# Shaping a helical minibinder against CheW

An isoleucine on a strand of the target lies at the centre of this binding site, with side chains from the binder's first and second helices gathered around it. The target is the chemotaxis protein CheW from Maritalea, and the binder is a helical miniprotein of 92 residues. All structures and effects on binding described here are computed, not measured.

Target sequence: MDVDQMQVVCFEVGGQLLSMDVTWVSDVHKLDGLTPVPKAPSIVAGVLNLRGRIVLALNLGQILGGKQGEKAASLMINVQYLNESYGFLVDSVRDVVSLARDQVQPCPHHIDPVLASFARGTVRHEGRLMTILEVDGMIKSMLSQDLMHCA

Starting binder sequence: MKKFEDLSLEEKLKIFDEGYEIFKPSMRFIRKEAKTKKELQAKNIAIRALLIFLKYYLEVLKEDPEFRKEIKKEQIEELEESYEELKKILKQ

In silico complex, binder last:
């Protein structure tokens, strides 16, 4: 079975169709709103209470160098990395899609360079270009910032 | 996107009250003993989020005396004590 299927969660941020391997995703939450964290880096969108626990929400559009609408972010994808959870705000969450790994193509030359730097590759999905994020590389890049050194 | 310093005092106080309502139950959660690996992981996640929250809320209170004086002294002390508590927990 060398032609593996990969399953990705599809979602949208700032008009971009994105995805990540479903194995990174621990949960998806619909949000009623966020409480700002003043003076935090712009990638920190805010905090919320999930069942008595504080959860940090991160602005994925800011991480990817895009322009976000500050329209009420209503969805968050929780991602697990090295015993820590990261909540990424998204505009919408779509289906989980199975892809053959050989369908994944390099990013076209017109793709935003910041997005391309975090991309595993792209596929055509339902007539749109879908970018598959390299989640561990994105989180590692994010962790090189002061956010990790809060303590 | 409006900077915090450009907000009205009422807006600033609303943000503080919302954050404080998140902070209180979160501190109760992390003070419980973790008995499984899954519980320890959830606790560590909450601790990291609380540290970021406390760092920046305390920084704002330090830098904005007109805002600070509208917050109960007991609440500020609670935030400060909790921040030191969480830093000790992460040291080991």
């Amino acid at each position: 079975m060398d032609v593996d299927q990969m399953q990705v969660v599809c979602f949208e941020v700032g008009g971009q169709l994105l995805s990540m391997d479903v194995t990174w995703v621990s949960d998806v939450h619909k949000l009623d709103g966020l409480t700002p964290v003043p003076k935090a880096p712009s990638i920190v969108a805010g905090v919320l209470n999930l069942r008595g626990r504080i959860v940090l929400a991160l602005n994925l559009g800011q991480i990817l160098g895009g322009k976000q609408g500050e329209k009420a972010a209503s969805l968050m994808i929780n991602v697990q990395y090295l015993n820590e959870s990261y909540g990424f705000l998204v505009d919408s969450v779509r289906d989980v899609v199975s892809l053959a790994r050989d369908q994944v193509q390099p990013c076209p030359h017109h793709i935003d360079p910041v997005l391309a730097s975090f991309a595993r590759g792209t596929v055509r999905h339902e007539g749109r270009l879908m970018t598959i994020l390299e989640v561990d590389g994105m989180i590692k890049s994010m962790l090189s910032q002061d956010l990790m050194h809060c303590a | 996107m409006k900077k915090f310093e450009d907000l009205s005092l009422e807006e600033k106080l609303k943000i503080f009250d919302e954050g404080y309502e998140i902070f209180k139950p979160s501190m109760r959660f992390i003070r419980k003993e973790a008995k499984t690996k899954k519980e320890l992981q959830a606790k560590n996640i909450a601790i990291r989020a609380l540290l970021i929250f406390l760092k920046y809320y305390l920084e704002v209170l330090k830098e904005d005396p007109e805002f600070r004086k509208e917050i109960k002294k007991e609440q500020i002390e609670e935030l400060e004590e909790s921040y030191e508590e969480l830093k000790k927990i992460l040291k080991q």

The central isoleucine is the target's Ile54. The site also takes in a proline-rich target loop from Thr35 to Pro41 and a polar stretch from Asn83 to Ser85. Each mutant is compared with the parent sequence, meaning the best design so far.

## The proline-rich loop and the central strand

The substitution E18R reverses a charge on the binder's first helix, where Glu18 rests against the target's Thr35 and forms a hydrogen bond with it. In the prediction, E18R seems to hurt binding, and it is dropped. Arg18 bonds to the backbone of the target's Leu34 instead, while the binder's Ala49 gains contact with the target's Leu56. These gains probably do not repay the loss of the closer fit to Thr35.

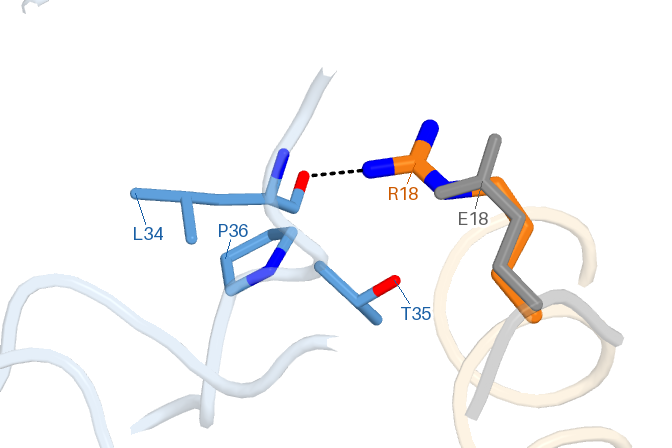
E18R is shown with the old side chain in gray, the new one in orange, and the target's Leu34, Thr35 and Pro36 in blue. In every panel, a dashed line is a polar contact in that particular model; a bond that most other predictions lack is treated as absent in the text.

Y56F removes the hydroxyl from Tyr56, a second-helix residue that lies against the target's Val37, Lys39, Ala40 and Pro41. Predicted binding is severely impaired, and the parent sequence stands. The mutant cannot be placed on the target with confidence, so there are no contacts to explain the loss. The hydroxyl may help to seat the ring, although no hydrogen bond to the target is seen for it.

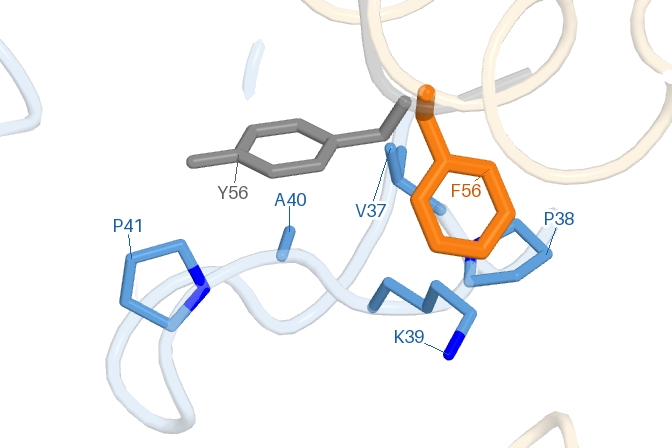
The Y56F mutant is laid onto the parent's pose beside target residues Val37 to Pro41.

I52F puts an aromatic ring in place of the binder's Ile52, which touches the target's Leu56 and Cys150. The model indicates a weaker interface, so isoleucine stays. Phe52 keeps Leu56 and reaches the target's Ala40 and Val44, but it leaves Cys150. A compact, branched side chain may fit this hydrophobic patch better than a flat ring does.

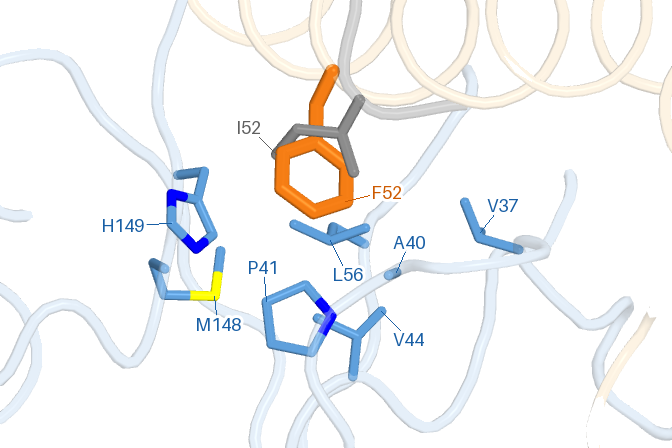
I52F is shown among target residues including Ala40, Val44 and Leu56.

Y56M offers a flexible side chain to the loop residues that the binder's Tyr56 covers, Val37 and Lys39 to Pro41. This substitution appears to harm computed binding and is not kept. Met56 holds the other partners but misses Pro41. The binder's Glu18 and Tyr57 also lose their hydrogen bonds to the loop, and Tyr57 parts from Val37. Methionine costs less than phenylalanine though both lack the hydroxyl, perhaps because it can adapt its shape to the loop.

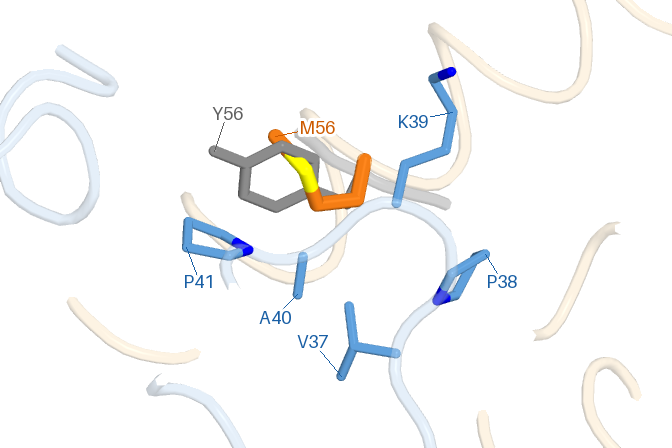
Y56M is shown against the target loop from Val37 to Pro41.

I52W brings the largest side chain to the spot where the binder's Ile52 meets the target's Leu56 and Cys150. Binding is predicted to be greatly impaired, and the substitution is discarded. No reliable bound arrangement emerges. Together with I52F, the result suggests that this position has limited room and that the penalty grows with ring size.

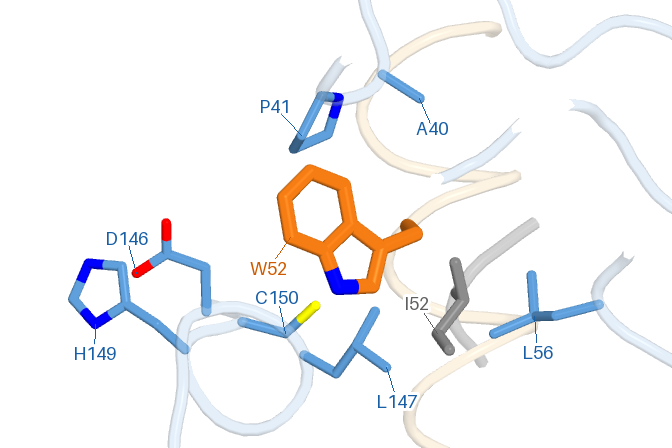
I52W is shown with target residues including Pro41, Leu56, Leu147 and Cys150.

P25L replaces Pro25, which sits in the binder's first helix against the target's Gly52. According to the model, the interface weakens, so proline remains. Leu25 only grazes the target's Asn49 and Gly52. Contacts shift elsewhere too: the binder's Ile22, Ala49 and Tyr57 lose the target's Asn49, Ile54 and Val37 respectively, while the binder's Phe53 and Tyr83 gain interactions. Leucine is normally the better helix former, but the compact proline probably lets this helix settle closer to the glycine.

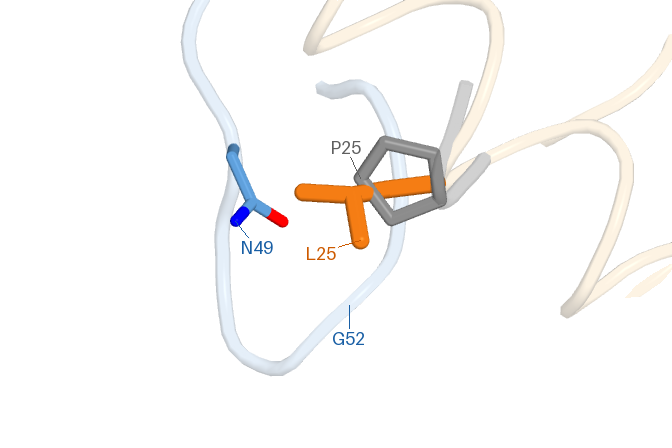
P25L is shown next to the target's Asn49 and Gly52.

## Along the binder's second helix

A42L enlarges the binder's Ala42, which scarcely reaches the target's Arg53. The substitution seems to help predicted binding, and this mutant becomes the parent sequence. Leu42 now rests against Arg53. Arginine has a hydrocarbon stem beneath its charged tip, and the likely benefit is that a longer side chain can cover some of that surface.

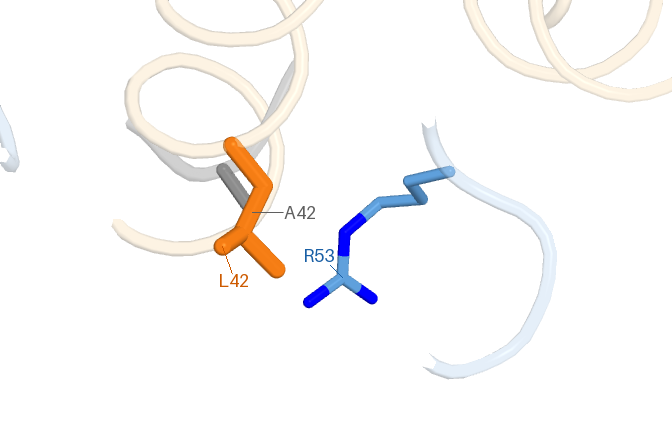
A42L is shown beside the target's Arg53.

Y57T removes the ring of the binder's Tyr57, which lies on the target's Val37 and Pro38 and forms a hydrogen bond to the backbone of Pro36. Modelled binding is improved, and Y57T joins A42L in the parent sequence. Thr57 makes no lasting contact with the target, so the contacts do not explain the gain. One possibility is that the smaller residue lets its neighbours settle more comfortably against the loop.

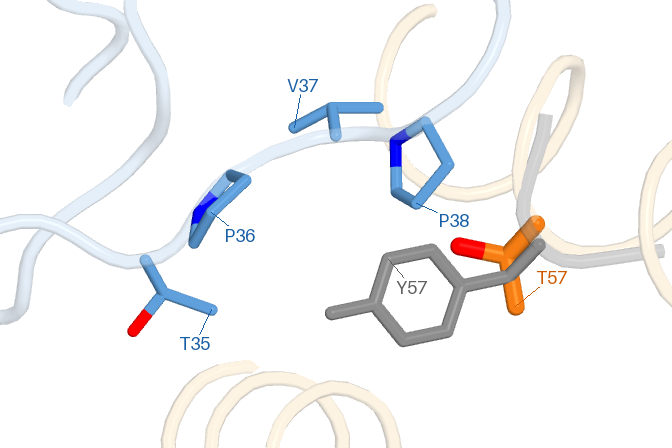
Y57T is shown with target residues Thr35 to Pro38.

I45S exchanges the binder's Ile45, which leans on the target's Ser85, for a small polar residue. The model finds a stronger interface, and I45S is carried forward as well. Ser45 still touches Ser85 and adds a hydrogen bond to its backbone. Nearby, the binder's Asn44 bonds to the backbone of the target's Asn83, the binder's Gln41 touches that same residue, and the binder's Ser26 meets the target's Arg53. Serine probably allows a closer approach while supplying a partner for an exposed backbone group.

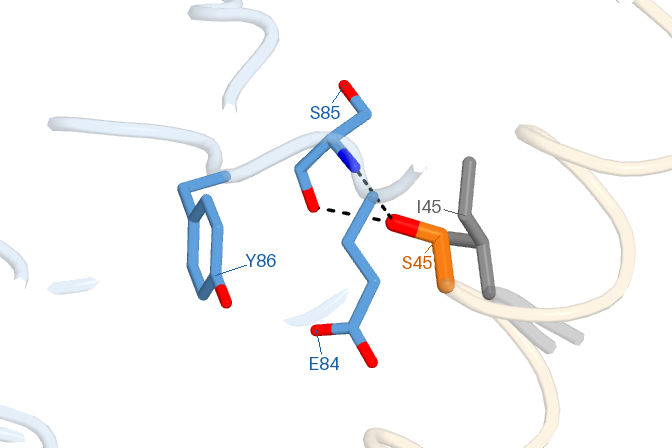
I45S is shown beside the target's Glu84, Ser85 and Tyr86.

## Around the hydrophobic contacts

F4W enlarges Phe4, which lies in the binder's N-terminal loop and touches the target's Pro38. The change seems not to matter for predicted binding, and the parent sequence is retained. Trp4 spans both Pro38 and Lys39, and the binder's Tyr56 picks up the target's Val37. Extra contact at this edge of the site apparently adds little.

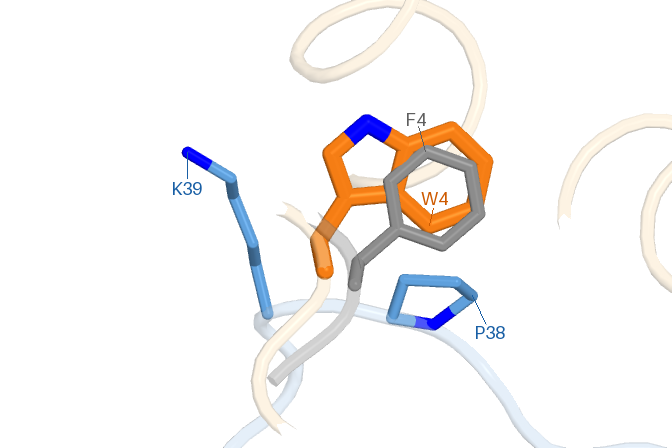
F4W is shown with the target's Pro38 and Lys39.

F53Y adds a hydroxyl to the binder's Phe53, whose ring sits on the target's Ile54. Computed binding is preserved, with no clear gain, so phenylalanine stays. Tyr53 makes the same contact. The ring presumably does the work, while the hydroxyl is accommodated without finding a partner on the target.

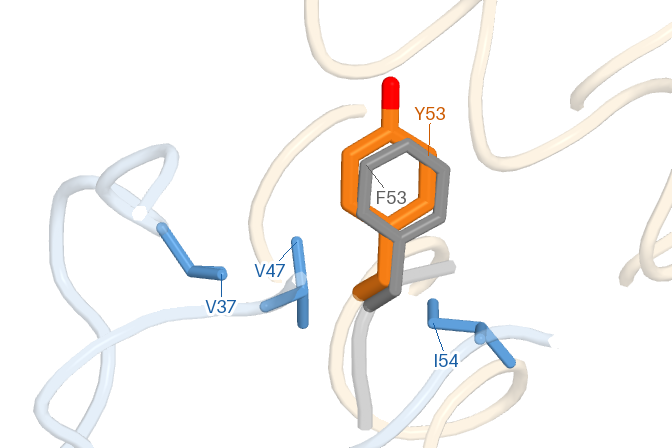
F53Y is shown among the target's Val37, Val47 and Ile54.

R48F replaces the binder's Arg48, which forms a salt bridge with the target's Glu84. In the model the interface remains about as strong, and the substitution is not adopted. Phe48 lies against a different surface, made of the target's Leu56, Tyr86, Leu143 and Leu147. The binder's Asn44 loses its hydrogen bond, and the target's Cys150 now touches the binder's Tyr56 in place of Leu51. New hydrophobic packing appears roughly to balance the lost polar interactions.

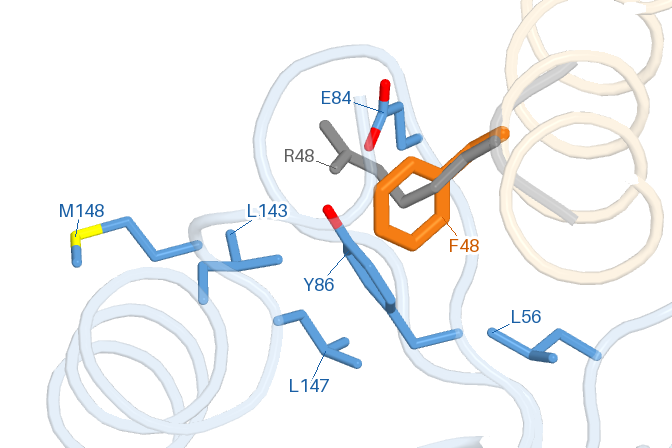
R48F is shown with target residues including Leu56, Glu84, Tyr86, Leu143 and Leu147.

## The rim at the target's Arg53 and Asn83

L42Q places a polar amide where the binder's Leu42 meets the target's Arg53. It seems to make little difference to modelled binding, and leucine is kept. Gln42 also rests against Arg53, which suggests that the earlier gain at this position owes more to reach than to hydrophobicity.

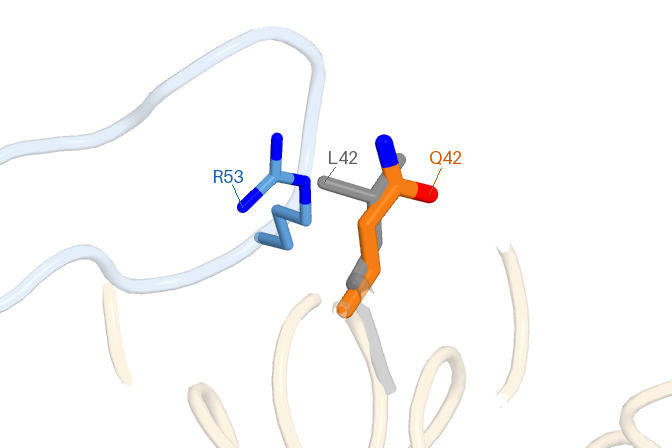
L42Q is shown next to the target's Arg53.

L42N puts a shorter amide at the same contact between the binder's Leu42 and the target's Arg53. Binding is expected to be preserved, and the parent sequence is unchanged. Asn42 still reaches Arg53, and the binder's Gln41 gains a hydrogen bond to the target's Gln80 without evident benefit. Leucine, glutamine and asparagine all seem long enough to make the contact that alanine nearly misses.

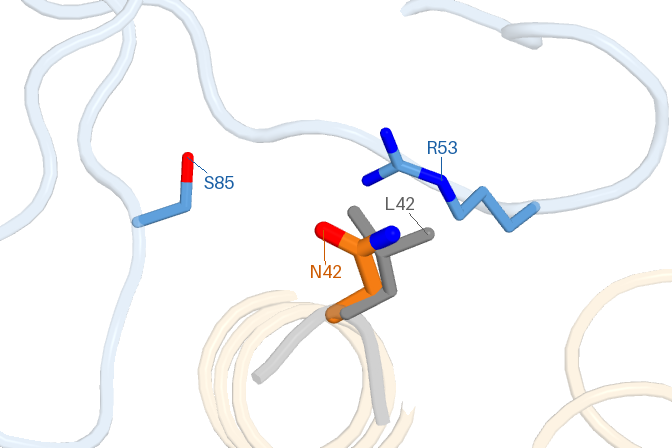
L42N is shown with the target's Arg53 and Ser85.

F29A strips the ring from Phe29, which touches the target's Arg53 from the binder's first helix. The model suggests that the interface stays intact but is no better, so Phe29 remains. Ala29 still contacts Arg53. Unlike position 42, this position is apparently close enough for a methyl group to serve.

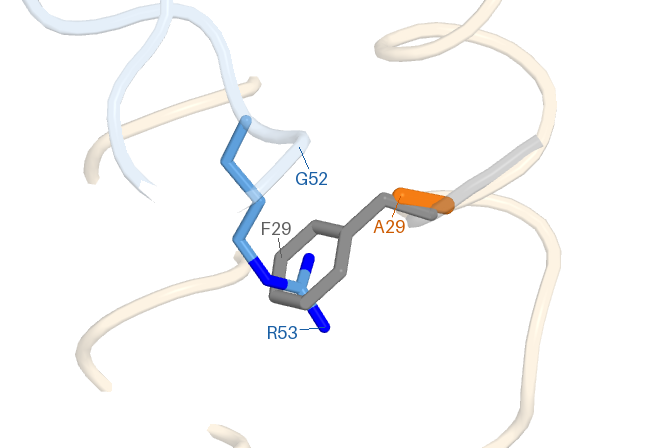
F29A is shown beside the target's Gly52 and Arg53.

Q41Y introduces a ring at the binder's Gln41, which lies against the target's Asn83. Predicted binding seems largely unaffected, and the substitution is left out. Tyr41 touches both Asn83 and the target's Gln80, while the binder's Lys55 loses its hydrogen bond to the backbone of the target's His149. The gain and loss may cancel, or neither may matter much.

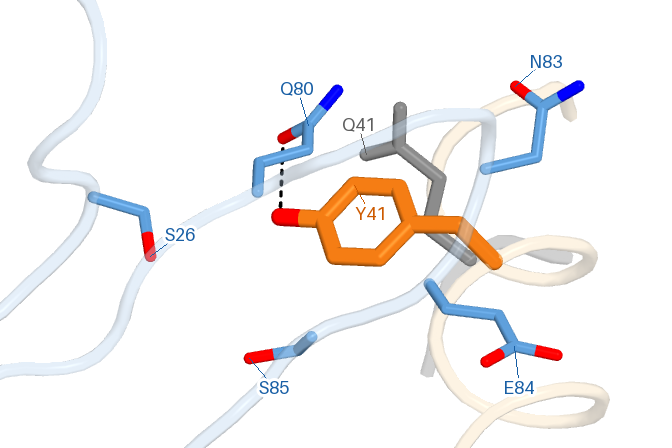
Q41Y is shown with target residues including Gln80, Asn83, Glu84 and Ser85.

## The interface as a whole

The best design carries A42L, Y57T and I45S, all on the second helix. It is predicted to bind far better than the starting design, and its interface is modelled with confidence.

Final binder sequence: MKKFEDLSLEEKLKIFDEGYEIFKPSMRFIRKEAKTKKELQLKNSAIRALLIFLKYTLEVLKEDPEFRKEIKKEQIEELEESYEELKKILKQ

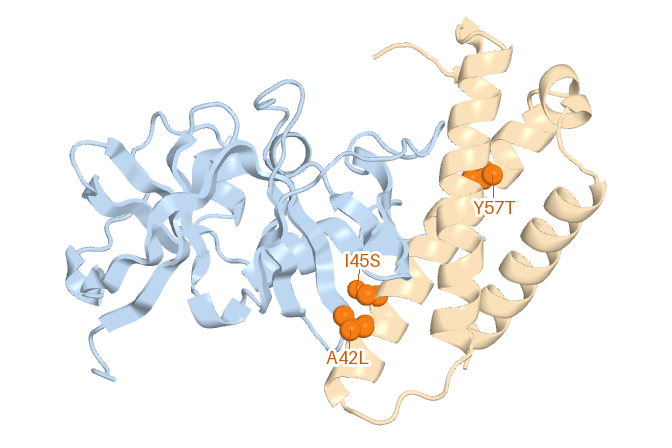
The final complex is shown with the target in pale blue, the binder in pale orange, and the side chains changed by A42L, I45S and Y57T as orange spheres.

The predictions favor a binder that surrounds the target's Ile54 with hydrophobic side chains, here Ile22, Ala49, Leu50 and Phe53, while Ser26 bonds to its backbone. Among the binder positions tested, the most demanding are 56, where tyrosine is preferred against the proline-rich loop, and 52, where a compact isoleucine is preferred against the target's Leu56. Glutamate at 18 and proline at 25 are also worth keeping. The gains come from a side chain at 42 long enough to reach the target's Arg53, a small hydrogen-bonding residue at 45 beside the backbone of the target's Ser85, and threonine in place of a bulky tyrosine at 57.

Binder positions 4, 29, 41, 48 and 53 accept the alternatives tried, without a clear advantage even where contacts are added. The changes that the predictions disfavor are aromatic rings at 52, phenylalanine or methionine at 56, arginine at 18 and leucine at 25.